Mutating a nanobody against ZapA

The target is the cell division protein ZapA from Erythrobacteraceae: MAGKAAPEIYRHSTDVQILCTRARSLARAIDTAADEALGEESPELRRRALSLIVDFASMIEREAEDAIAKAERIEILSRAIKPVAEEEQ

The starting nanobody, numbered sequentially along its chain, is: QVQLQESGGGLVQAGGSLRLSCTVSGRIFSADTLGWFRQAAGKGREFVAAMIWGVDLTYHTDSVKGRFTISKDSAKNTMYLQMNSLKPEDTAVYYCAHILKFFGGPWREEDINWGQGTQVTVSS

The two are predicted to dock like this:
């Protein structure tokens, strides 16, 4: 069990980094959309920019949920390694 | 409203490459989402790839990941789809799209403004 956990921990850690990087980029897209909405006089175009904010926020939430699940899996796998390592020491 | 015009389709042998172009005109926000969909004969349209125009963020469907790359040339207001390692299963009409509501779930066609389409045919 412990010998199979280390590669999976690395994979999940990589996935967390990717998900967090994507969420950060979406947050920057929200900031951009907000700037466009604030500068836009057309009500229809302003609504378009605001709608993008809503969509990006939903995507951030989903990616954060995925990252949390990966982190929980890492914790579980770490307990499998930790008990074996502690017994040998 | 943005206007979309595709080009670059054609006939290619399996393993080959093509680059599709989509010229974009009209009012476009840096936060707008643009992308590519495809429709094989007798099937519905499916998502291929998307990008947020002014942000370095792209999405690709699993079946094309690593083979297709979406990009843009801001000076030409043109979006590209570079298609490498083409397979017969990639045969379809490819559509440039302005995605009004970007989401990771099921696509709704009323949330997308479509281009005219360009045929890609991959022969064995």

Every structure and binding effect described here is a computed prediction, not a measurement.

The first trial makes A31T in the starting nanobody, our initial baseline. This CDR1 alanine rests against target A33, and its backbone hydrogen-bonds to target E36. According to the structural model, A31T greatly decreases binding. The variant cannot be placed reliably on the target, so its contacts are unknown. A branched side chain may fit poorly where the backbone comes so close to the helix.

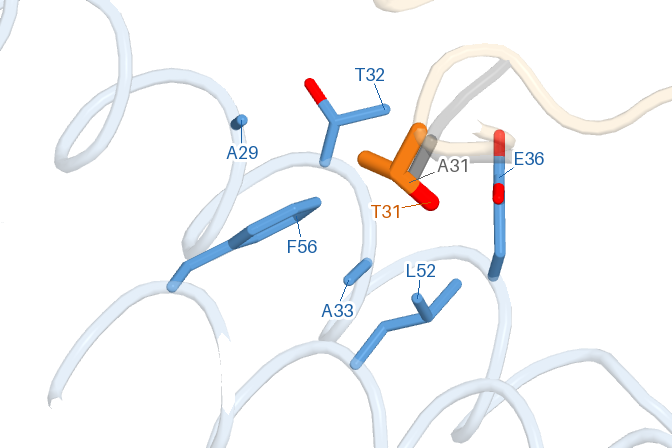
A31T near target T32, A33 and E36, with the old side chain in gray, the new one in orange and target residues in blue. Here and below, any dashes link polar atoms that lie close in one sampled model; the discussion ignores those that don't recur across predictions.

Next is K101G, at a CDR3 lysine that lies against target D55. Compared with the baseline, this binder shows a loss of predicted affinity. Glycine only grazes D55. Removing the lysine probably costs both packing and a positive charge near an acidic residue.

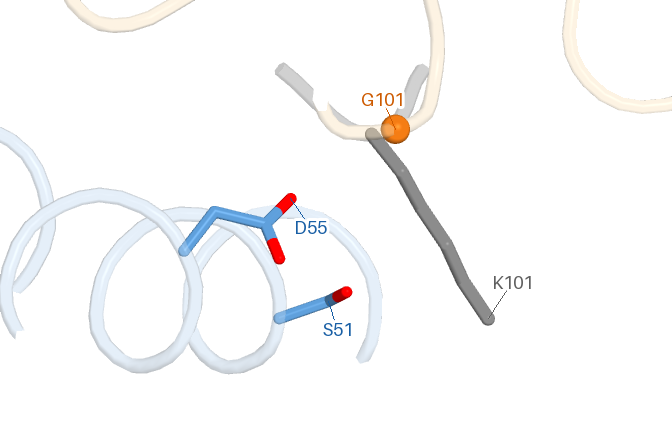
K101G with target S51 and D55.

D32S replaces a CDR1 aspartate that forms a salt bridge with target R48. The change hurts predicted binding. Serine merely brushes target L52, and binder R27 and F29 also lose their contacts with R48. The aspartate may hold that arginine where its other partners can reach it.

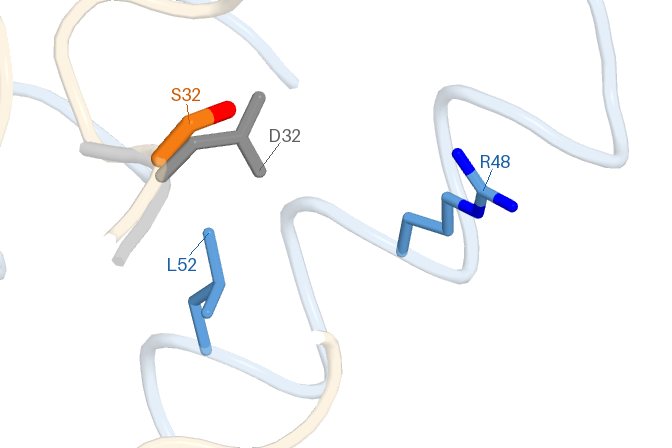
D32S with target R48 and L52.

L100M changes a CDR3 leucine in marginal contact with target L52 and D55. The variant shows essentially unchanged binding in the model. Methionine just reaches L52, while binder V55 gains contact with target S25 and the backbones of binder F103 and G104 hydrogen-bond to D55. These additions bring no apparent benefit, and the baseline stands.

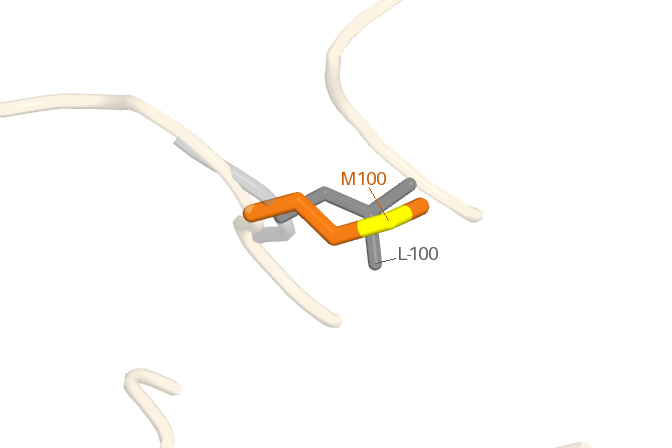
L100M, with no target residue near enough to be drawn.

A31V/V55L enlarges both the alanine beside target A33 and E36 and a CDR2 valine resting on target A29. Modelled in complex, the variant appears to be a weaker binder. V31 touches target A29, T32, A33 and F56 but lacks the backbone hydrogen bond to E36. L55 stays on A29, binder I52 leaves it, and binder R27 picks up target L45. The lost bond would fit a need for a small residue at 31, though either mutation could be responsible.

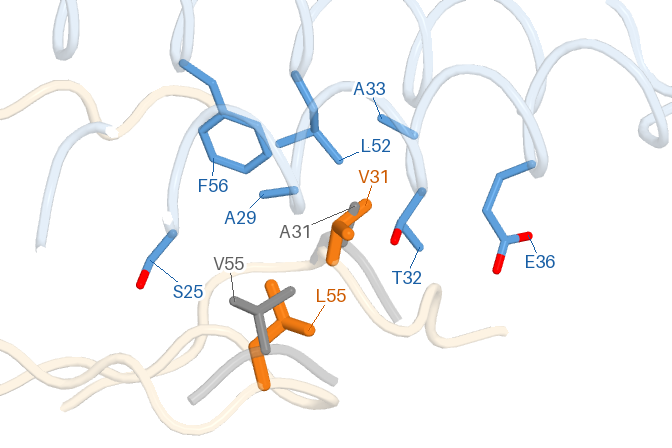
A31V/V55L with target residues including A29, T32, A33, E36 and F56.

R27K/F29Y alters two CDR1 residues. R27 forms a salt bridge with target E40 and a backbone hydrogen bond to target R48, while F29 nestles among target E36, L45, R48 and A49. The variant is predicted to lose affinity. It has no dependable pose, so contacts cannot explain why. Tyrosine's hydroxyl may be awkward in the phenylalanine's site, but the lysine could also contribute.

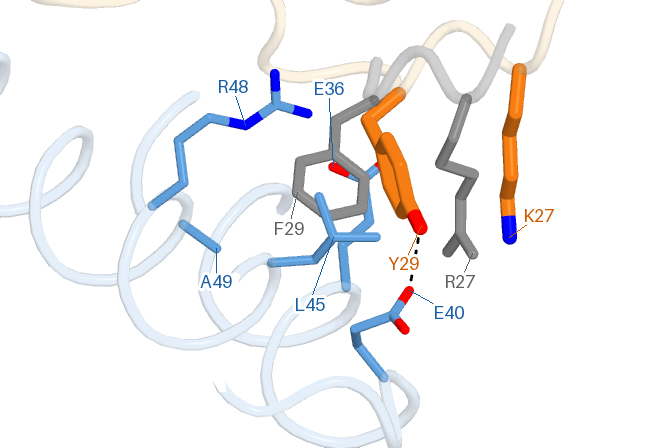
R27K/F29Y with target E36, E40, L45, R48 and A49.

S30R/D32A changes a serine whose backbone bonds to target E36 and the aspartate paired with target R48. According to the model, binding is about the same. R30 keeps the backbone bond, lies against target T32 and forms salt bridges with target D35 and E36. A32 cannot pair with R48, and binder R27 loses its bond to that residue. The new charge pairs plausibly offset the lost one. The starting design remains the baseline.

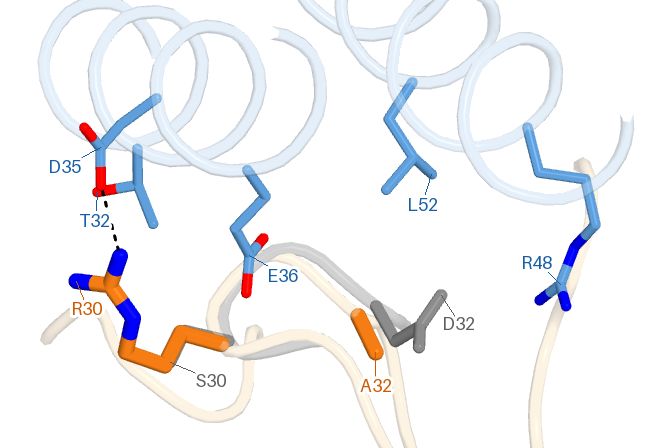
S30R/D32A with target T32, D35, E36, R48 and L52.

S30H/Y59W changes the same serine along with a CDR2 tyrosine that contacts target R22 and M59. Relative to the baseline, this binder shows a gain in predicted affinity. H30 retains the backbone bond to target E36, and W59 sits on M59 without the R22 contact. Binder A31 and V55 gain target T32 and S25 respectively, while binder I52 loses target A29. A broad indole may suit the methionine surface, although the mutations' effects cannot be separated. Both enter the new baseline.

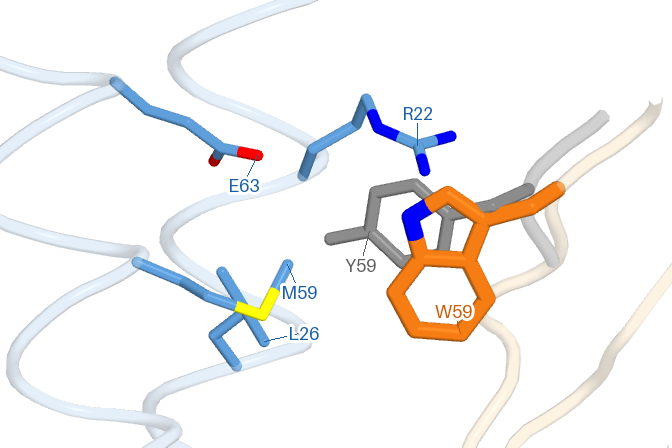
Y59W with target R22, L26, M59 and E63.

Now consider V55W, at a valine that currently touches target S25 and A29. It is predicted to hurt binding. Tryptophan spreads over target R28, A29 and T32 and hydrogen-bonds to T32, while binder A31 loses its own contact with T32. Binder W59 and R27 also gain contacts, so the loss is not easily explained. The bulky ring may disturb how the neighboring loops sit.

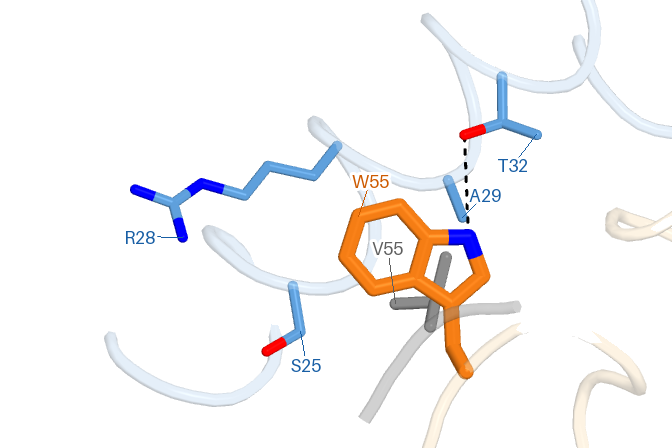
V55W with target S25, R28, A29 and T32.

D32T/K101L replaces the partner of target R48 and the lysine that now only skims target D55. The variant shows sharply reduced binding in the prediction, and no trustworthy pose emerges. Each mutation removes a charge complementary to the nearby target residue, which may explain the result, but their shares are unknown.

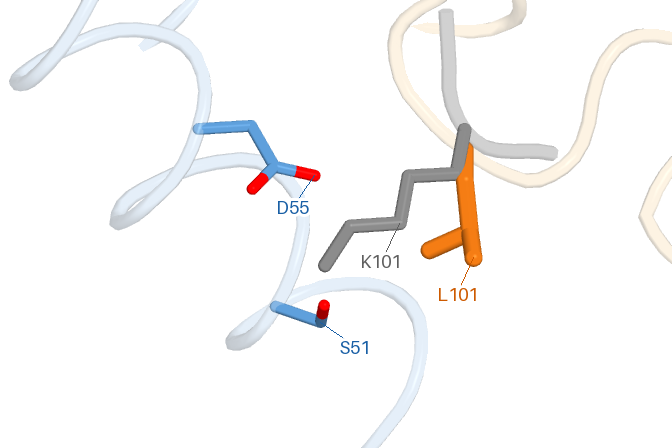
K101L with target S51 and D55, shown with the variant overlaid on the baseline's pose.

R27L/V55L changes the arginine paired with target E40 and the valine on target S25 and A29. Modelled with the target, this variant seems a weaker binder. L27 lies against target L45 and makes a backbone bond to target R48, but cannot form the salt bridge. L55 keeps only A29. Lost charge at 27, added bulk at 55, or both could account for the decline.

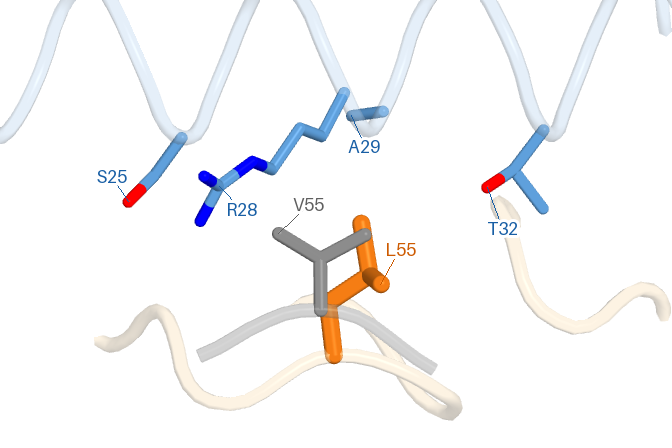
V55L with target S25, R28, A29 and T32.

V55G/F103G removes the side chains of that valine and of a CDR3 phenylalanine leaning on target D55. The variant gains predicted affinity. G55 has no lasting contact with the target, but the backbone of G103 hydrogen-bonds to target D55 and R62. Binder R27 and H98 also settle against target L45 and R48 respectively. Glycine may let CDR3 offer its polar backbone to charged residues that a phenyl ring suits poorly. Neither mutation is tested alone, and both join the baseline.

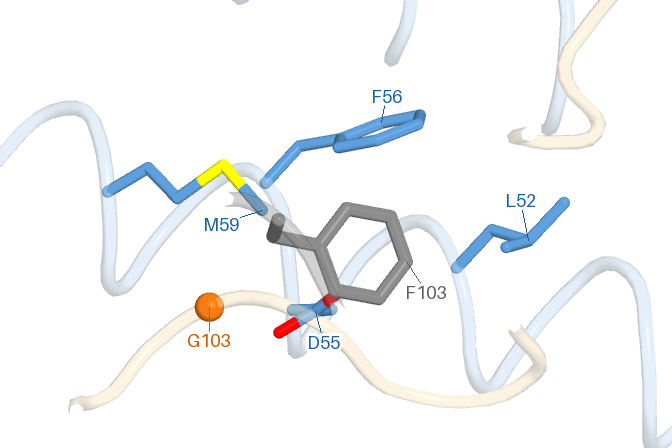
F103G with target L52, D55, F56 and M59.

G104N/G105Q adds polar side chains to CDR3, where G104 grazes target D55 and R62 and G105 grazes R62. According to the model, binding is largely unaffected. N104 remains peripheral, Q105 finds no steady partner, and binder H98 trades packing for a hydrogen bond with target R48. These positions seem too far out to matter much, and the baseline keeps its glycines.

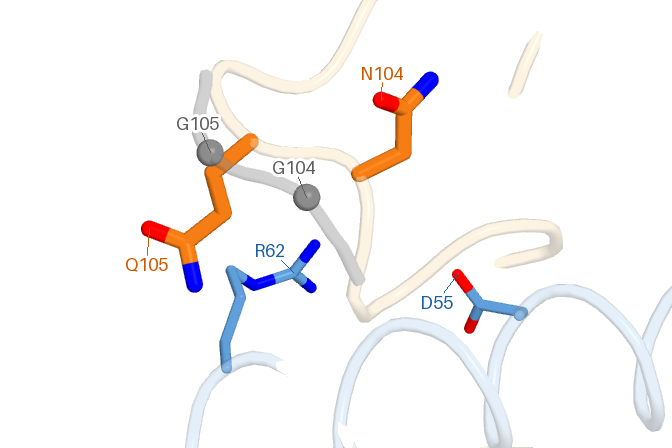
G104N/G105Q with target D55 and R62.

T33I changes a CDR1 threonine that only just reaches target F56. Against the baseline, the mutant shows higher computed affinity. Isoleucine packs against both target L52 and F56, with no other contact changes. It keeps threonine's branched shape but replaces the hydroxyl with a longer hydrocarbon arm, which probably fills this nonpolar patch better. T33I is carried forward.

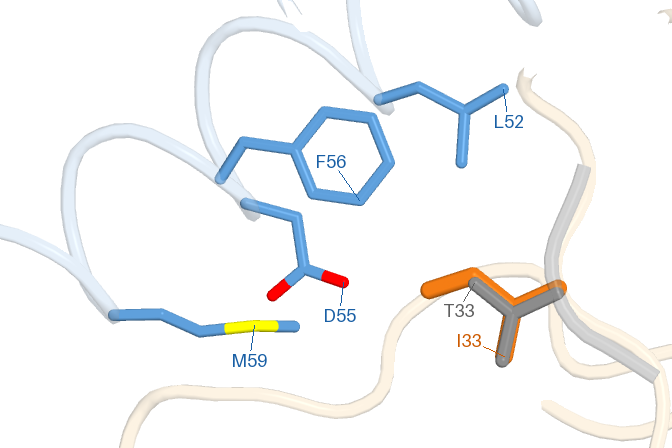
T33I with target L52, D55, F56 and M59.

H30S/I33T restores two starting residues, replacing the histidine whose backbone bonds to target E36 and the isoleucine on target L52 and F56. The pair hurts predicted binding. S30 keeps the backbone bond, whereas T33 loses L52 and scarcely meets F56. This agrees with the benefit of T33I alone and leaves the histidine's contribution unresolved.

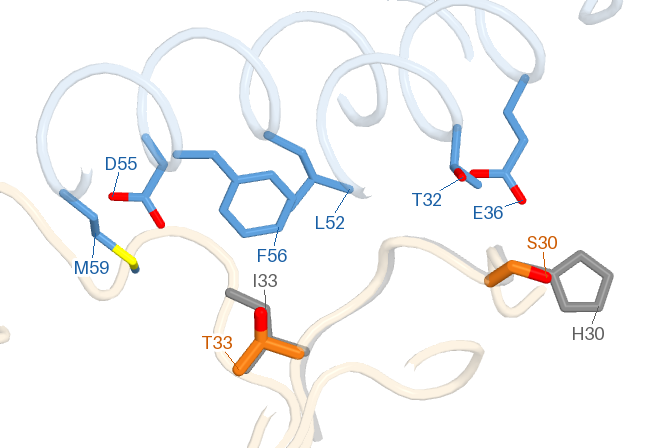
H30S/I33T with target residues including E36, L52 and F56.

R27K/F102W changes the arginine contacting target E40, L45 and R48, and a CDR3 phenylalanine that rests on target M59 and bonds to target D55 through its backbone. The variant shows roughly unchanged predicted binding. K27 keeps L45 and R48 but loses the E40 salt bridge, and W102 preserves the phenylalanine's contacts. Binder H30 gains packing against target E36, while binder G103 loses its bond to D55. The salt bridge thus appears dispensable in this combination. The baseline is retained.

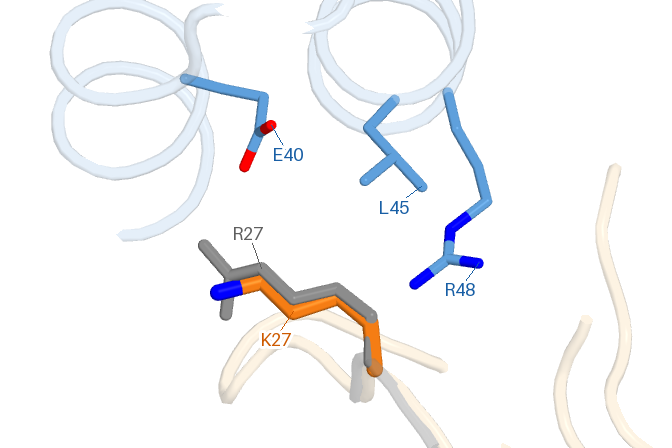
R27K with target E40, L45 and R48.

F29E replaces the ring lying among target E36, L45, R48 and A49. The variant loses a great deal of predicted affinity. Glutamate sits close to the like charges of target E36 and E40, and binder R27 and H98 lose contacts with R48. Repulsion and the loss of nonpolar packing probably act together.

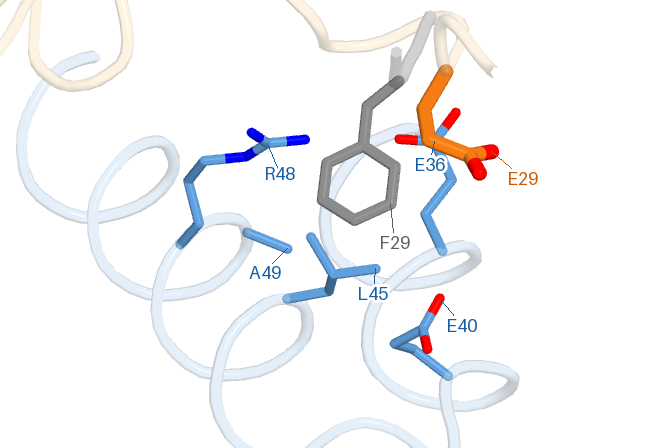
F29E with target E36, E40, L45, R48 and A49.

The best design overall carries S30H/T33I/V55G/Y59W/F103G. It is predicted to bind far better than the starting nanobody, with a confidently modelled interface.

Its sequence is: QVQLQESGGGLVQAGGSLRLSCTVSGRIFHADILGWFRQAAGKGREFVAAMIWGGDLTWHTDSVKGRFTISKDSAKNTMYLQMNSLKPEDTAVYYCAHILKFGGGPWREEDINWGQGTQVTVSS

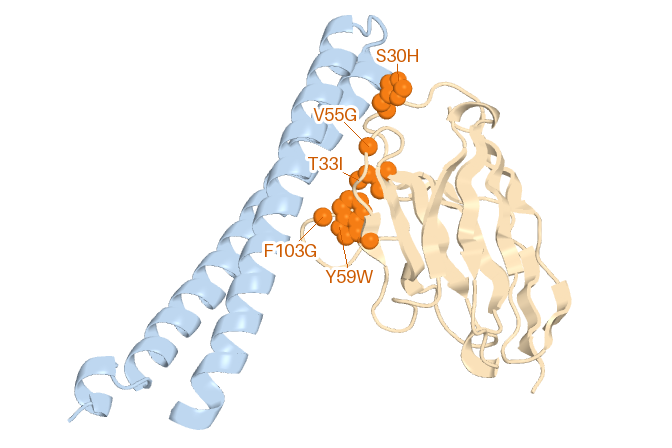
The final complex, with the target in pale blue, the binder in pale orange and side chains that differ from the start as orange spheres.

The predictions favor a binder that covers the nonpolar patches of ZapA's helices and complements the charges around them. In CDR1, that means phenylalanine at 29 against target L45 and A49, a small alanine at 31 with its backbone bonded to target E36, and isoleucine at 33 on target L52 and F56. Binder D32 should stay paired with target R48, since losing it is tolerated only alongside S30R. Position 30 accepts varied side chains while keeping its backbone bond to E36, and the models lean toward a positive residue at 27.

In CDR2, binder W59 covers target L26 and M59, supported by the untested I52 on target F56 and by L57 and T58 near target R22. In CDR3, the predictions favor keeping K101, an aromatic residue at 102 on target M59, and backbone hydrogen bonds to target D55. Glycines at binder 55 and 103 are favored as a pair, while the substitutions tried at 100, 104 and 105 matter little.

The models argue against an acidic residue at binder 29, branching at 31, added bulk at 55, and removing complementary charges without compensation. Extra contacts alone do not reliably improve predicted binding.